Side-chain swaps in a minibinder against Methylobacterium thioredoxin

The target is a thioredoxin from Methylobacterium, and the binder is an 84-residue miniprotein. All structures and outcomes here are computed, and none has been tested experimentally.

Target sequence: MTIPSVTDATFQAEVLDTAAPVLLKLWAPWCGPCRAMNPVIEEVAAEYADEIAVRAANIEADPAIAERLAVRGIPLLVLFRDGAEVGRVSGVLSKTRVCVFIDGHLGSAE

Starting binder: PYYFFNNYPKNPTPEQAYEIFKEIGYYLYDLRKKKGLSDKEMLELFLELAKQSKGKEYAEEWVADITPKDFVKQMYYVLGIPPQ

Folding the sequences together gives this model.
């Protein structure tokens, strides 16, 4: 388990003001399906270590992030590039579908 | 509603189990509005319905050690209906 957390206080610096794209996982302690995504996101973080930063935000602990992103449901993945959200996808997803999501937004932009 | 018991393979993927969770959740959300179910009744009925589904292993794991209040919160966020 190596996915760094972001908080309301660090969101700007660690998600928006970054050189690398950021994949942000939104979760909460009471979200069982969010736990199903943990091994998927760990594999993605390892596979994309040279391309993206992967971060997690607990929407119970840091509700301003949830409000800022207009989070309506979790599990949620949001991809940021150059200080702006470029895409989001919700639910329990396979690694392949997460990789397709990332590649679809970053591959065409290179 | 009761179709969520019959539409999935014997060993569903986590993605398919999540869809079963959502189908049960929509049913319970509607029933709670009509019958006024408590949080405890919601969790108990969820487990009963999940036992009859192909996703029961995942559903039981996903609500393990959860309070009824937190189960209802989880269900609303899974359905995309966060509390106001």
């Amino acid at each position: 388990m190596t996915i760094p957390s972001v908080t309301d206080a660090t969101f700007q610096a660690e998600v928006l003001d970054t050189a690398a794209p950021v994949l942000l996982k939104l979760w909460a302690p009471w979200c069982g399906p969010c736990r199903a995504m943990n091994p998927v996101i760990e594999e993605v973080a390892a596979e994309y270590a040279d391309e993206i930063a992967v971060r997690a935000a607990n929407i119970e602990a840091d509700p301003a992030i949830a409000e800022r992103l207009a989070v309506r449901g979790i599990p949620l993945l949001v991809l940021f590039r150059d200080g702006a959200e470029v895409g989001r996808v919700s639910g329990v997803l396979s690694k392949t579908r997460v990789c397709v999501f990332i590649d679809g937004h970053l591959g065409s932009a290179e | 509603p009761y179709y969520f018991f019959n539409n999935y393979p014997k060993n569903p993927t986590p993605e398919q189990a999540y869809e079963i969770f959502k189908e049960i959740g929509y049913y319970l959300y509607d029933l709670r509005k009509k019958k006024g179910l408590s949080d405890k009744e919601m969790l108990e009925l969820f487990l009963e319905l999940a036992k009859q589904s192909k996703g029961k292993e995942y559903a039981e794991e996903w609500v393990a050690d959860i309070t009824p209040k937190d189960f209802v919160k989880q269900m609303y966020y899974v359905l995309g209906i966060p509390p106001q």

The binder sits over the target's W30-C31-G32-P33 stretch and the loops beside it. From binder helix 1, E15 forms a salt bridge with target R97, Y18 lies against target P33, P75, G91 and V92, and F21 meets P33. From helix 3, W62 covers target G32, P33 and A36, and E61 makes a backbone hydrogen bond to target R35. Helix 4 gathers D70, K73, Q74 and Y77 around target W30, and binder P82 rests on target R72. Each design is compared with the parent, meaning the best design up to that point. Swaps always refer to binder residues.

Y77->E in helix 4 gives a large predicted loss. The tyrosine lies against target W30, I59, R72, G73 and I74, and its backbone hydrogen-bonds to that of I74. The variant has no reliable pose. Glutamate probably serves poorly because it puts a charge, with little covering surface, on a largely nonpolar patch.

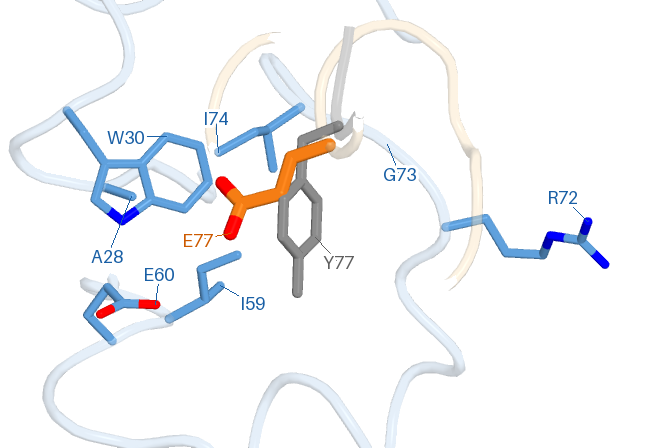
Y77->E laid onto the parent's pose near target W30, I59 and I74, with the old side chain gray, the new one orange and target residues blue. Here and below, any dashes link polar atoms that lie close in one sampled model; the text follows the consensus of the predictions, so the two can differ.

K35->N in helix 1 scores far below the parent. The lysine has no lasting contact with the target, so contacts do not explain why the placement becomes uncertain. Asparagine is a weaker helix former and may unsettle the binder itself.

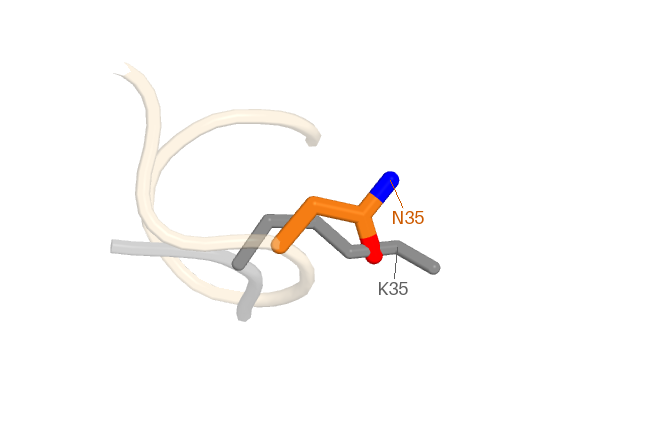
K35->N, with no target residue close enough to draw.

K73->M in helix 4 leaves predicted binding about unchanged. The lysine rests on target W30 and pairs with target E60, while methionine keeps only the W30 contact. The long aliphatic stem thus seems to matter more than the salt bridge. The parent keeps K73.

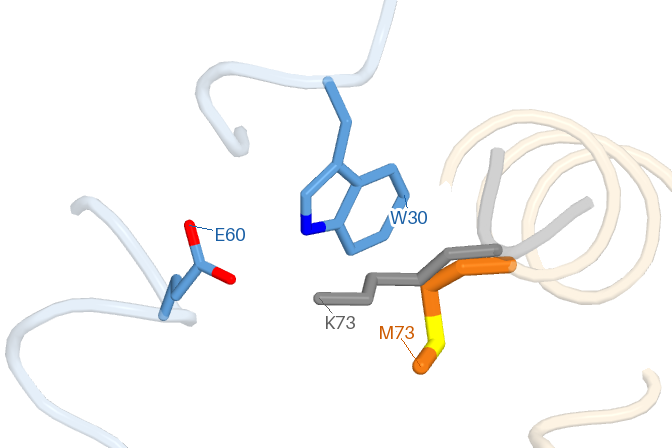
K73->M beside target W30 and E60.

L28->V/D30->Y is computed to be strongly unfavorable. Neither helix 1 position engages the target in the parent, and the variant cannot be placed with confidence. A disturbed binder fold is possible, but the two swaps cannot be separated.

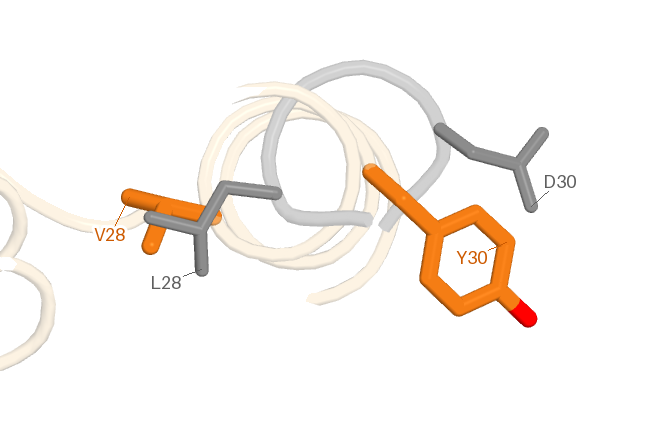
L28->V/D30->Y, with no target residue within drawing range.

E15->R in helix 1 is predicted to diminish binding sharply. The glutamate forms a salt bridge with target R97, and with arginine no dependable pose emerges. The likely cause is that an attractive pair becomes two neighboring positive charges.

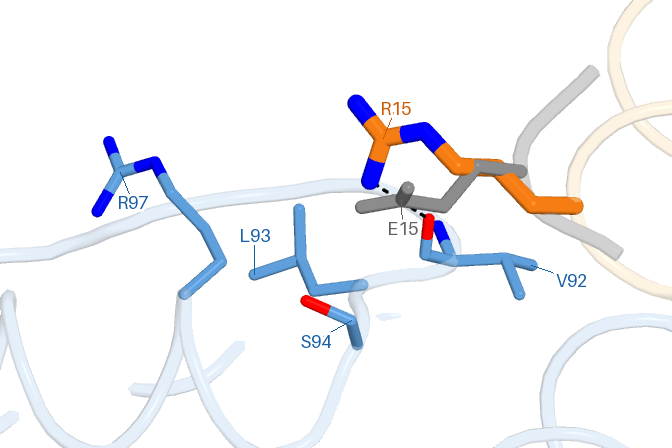
E15->R near target V92, L93, S94 and R97.

Q74->H/G80->E scores below the parent. In helix 4, Q74 fits against target W30, C31 and P33 and hydrogen-bonds to the G32 backbone, while loop residue G80 only grazes target R72 and G73. The new arrangement is uncertain. Histidine may lack the reach of the glutamine amide, or the loop may need glycine's flexibility.

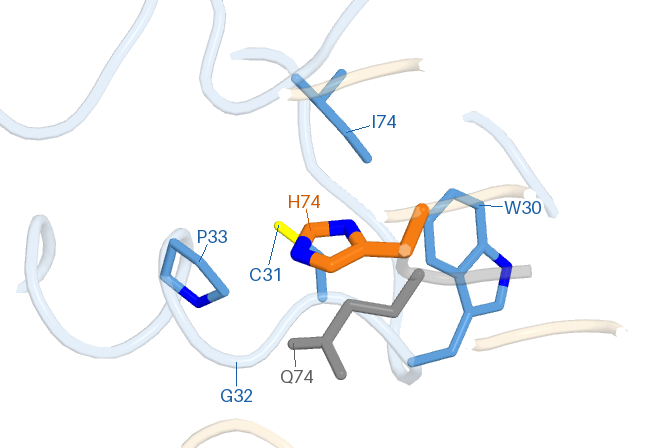
Q74->H among target W30, C31, G32, P33 and I74.

With W62->L/G80->L, the predicted loss is large. The broad tryptophan ring spans target G32, P33 and A36, a surface that leucine would cover less fully. The variant has no trustworthy pose, however, and replacing the loop glycine could contribute as well.

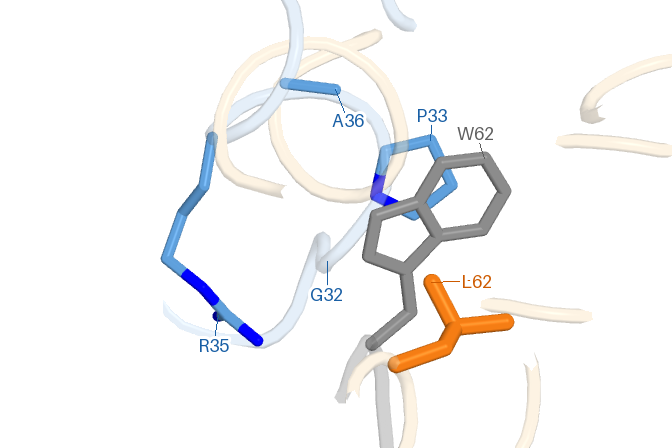
W62->L laid onto the parent's pose beside target G32, P33, R35 and A36.

K73->S/Y77->F is computed to be very unfavorable. Serine is too short to reproduce the lysine's contacts with target W30 and E60, and phenylalanine keeps the ring at 77 but drops its hydroxyl. The binder no longer settles into a clear position. Since both change together, this does not establish that the hydroxyl is needed.

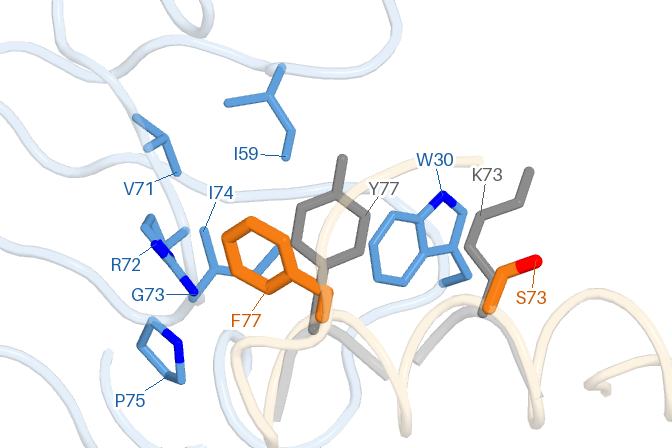
K73->S/Y77->F laid onto the parent's pose near target W30, I59, R72 and I74.

Y18->K/Y77->A falls far below the parent in predicted binding. It removes the ring lying on target P33, P75, G91 and V92 along with the ring between target W30 and I74, and no convincing pose remains. Losing so much nonpolar contact is a plausible cause, though each swap's share is unknown.

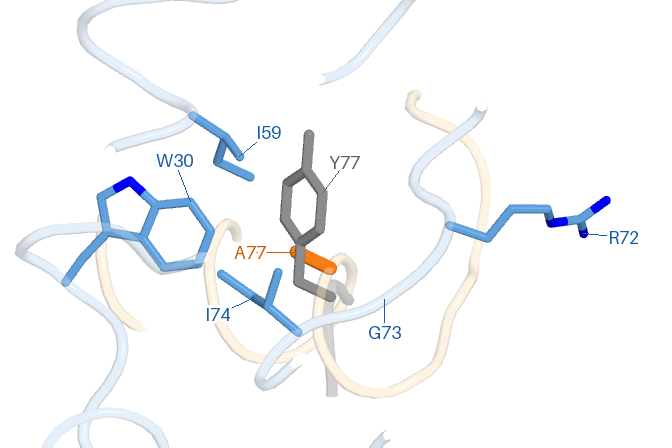
Y77->A laid onto the parent's pose near target W30, I59, R72, G73 and I74.

F21->I in helix 1 is a predicted loss. Phenylalanine meets target P33, whereas the isoleucine variant has no well-defined placement. A flat aromatic ring may suit the proline, or the surrounding binder, better than a shorter branched side chain does.

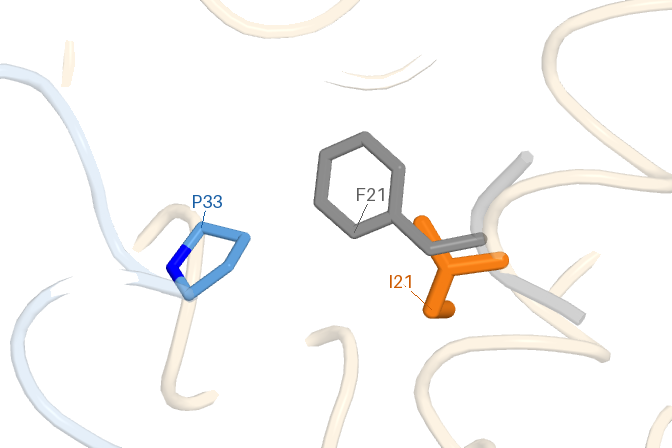
F21->I next to target P33.

K73->Y is predicted to diminish binding greatly. The parent's contacts with target W30 and E60 give way to an uncertain pose. Methionine is tolerated here without a charge, so the trouble is more likely the bulk and rigidity of the ring than the missing salt bridge.

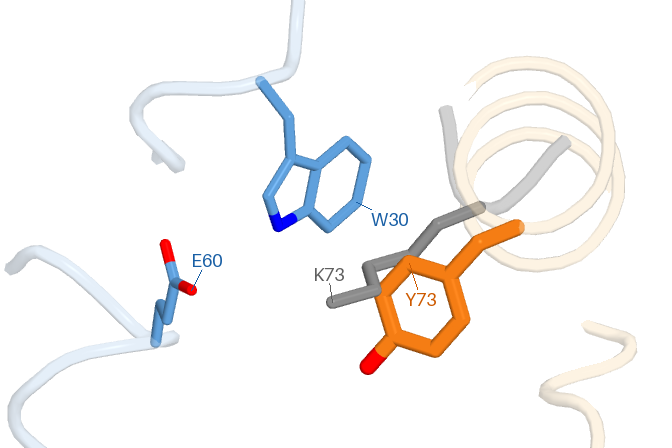
K73->Y beside target W30 and E60.

A59->L/A64->K scores above the parent and is carried forward. Position 59 lies in helix 3 and position 64 in the following loop, and neither holds a contact with the target before or after. Their contacts therefore leave the predicted gain unexplained. The pair might steady the segment carrying binder W62, but neither swap can be credited alone.

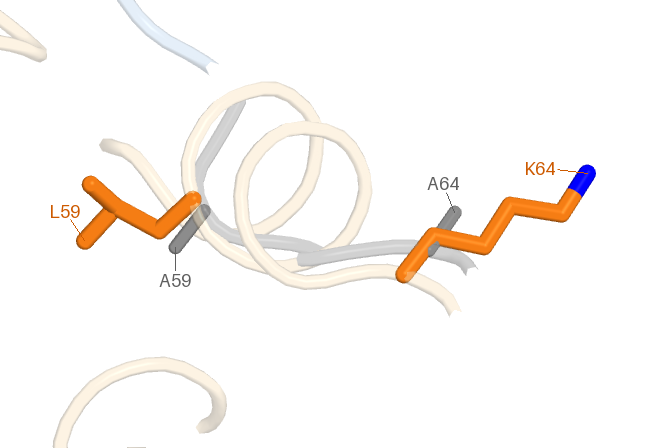
A59->L/A64->K, with no target residue near enough to show.

I66->T, in a loop of this new parent, is computed to be roughly neutral. The isoleucine's faint contact with target W30 disappears. Elsewhere, binder Q74 gains a hydrogen bond to the W30 backbone, while binder E15 loses the contacts it makes in this parent with target L93 and S94. These shifts may offset one another, and I66 stays.

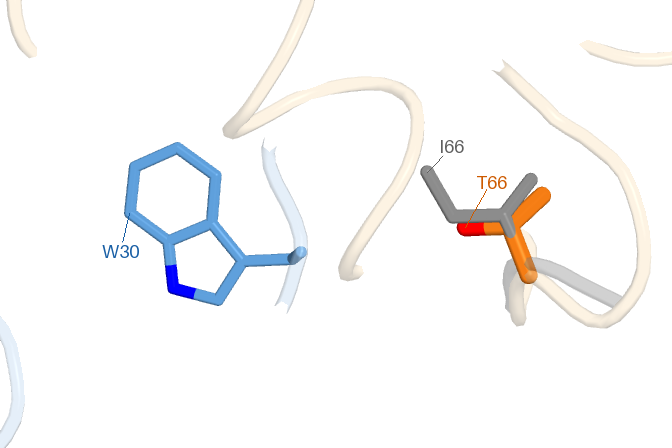
I66->T near target W30.

W62->N brings a large predicted loss. Asparagine still reaches target G32 and P33 but no longer A36. Binder Y77 also loses its contact with target R72, although binder F21 gains one with P33. The position appears to need a broad ring, which would also fit the earlier leucine-containing design.

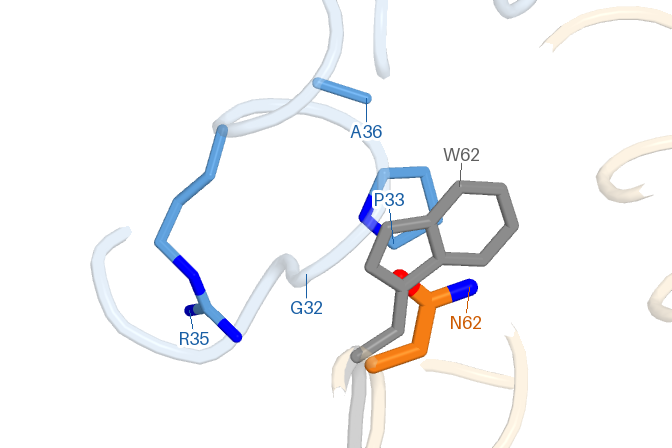
W62->N beside target G32, P33, R35 and A36.

F21->Y is predicted to boost binding strongly and joins the parent. In the A59->L/A64->K background the phenylalanine has no consistent target contact, and tyrosine just brushes target P33. Binder Q74 moves its hydrogen bond from the backbone of target G32 to that of W30. Such small changes do not readily explain the size of the gain, although a preference for an aromatic ring agrees with the isoleucine result.

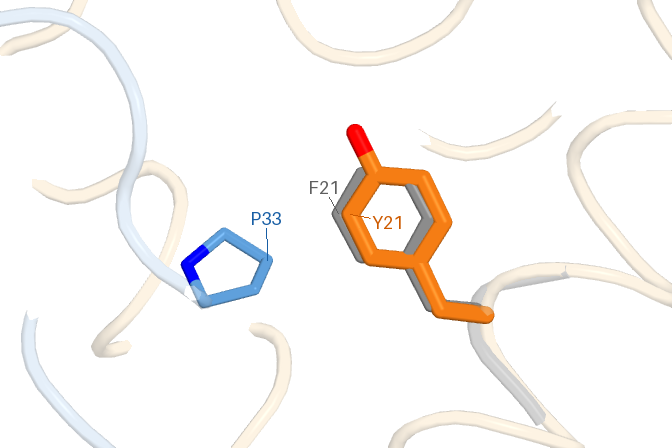
F21->Y next to target P33.

V78->N in helix 4 scores far below the parent. Valine lightly touches target P33 and I74. Asparagine sits more firmly on P33, as does binder Y21, but leaves I74. Closer contact is not enough here, probably because a polar amide is costly to bury beside nonpolar residues.

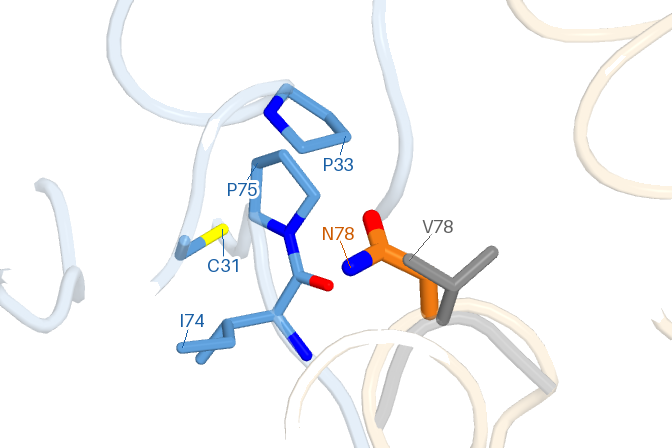
V78->N among target C31, P33, I74 and P75.

The best design overall carries F21->Y/A59->L/A64->K. It scores far above the starting binder, and its interface is predicted with confidence.

Final binder: PYYFFNNYPKNPTPEQAYEIYKEIGYYLYDLRKKKGLSDKEMLELFLELAKQSKGKEYLEEWVKDITPKDFVKQMYYVLGIPPQ

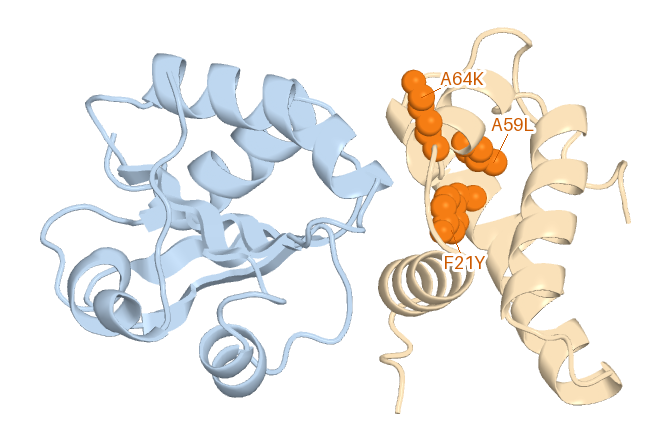
The final complex, with the target pale blue, the binder pale orange and the side chains that differ from the start as orange spheres.

The predictions favor a binder that covers the nonpolar surface around target W30 and P33 with aromatic rings. Binder Y77 spans target W30, I59 and R72 through I74, and binder W62 lies over target G32, P33 and A36. Binder Y18 covers target P33, P75, G91 and V92, though it is only changed as part of a pair. At binder position 21, tyrosine is preferred to phenylalanine, and isoleucine is disfavored.

Around these rings, the predictions favor an acid at binder position 15 facing target R97, a long flexible lysine or methionine at 73 along target W30, and a small nonpolar valine at 78. The best design also retains Q74 for its hydrogen bond to the target backbone, together with G80 and the L59/K64 pair. Choices to avoid are glutamate at 77, asparagine at 62 or 78, arginine at 15 and tyrosine at 73. Positions away from the target also call for care, since swaps there move predicted binding in both directions.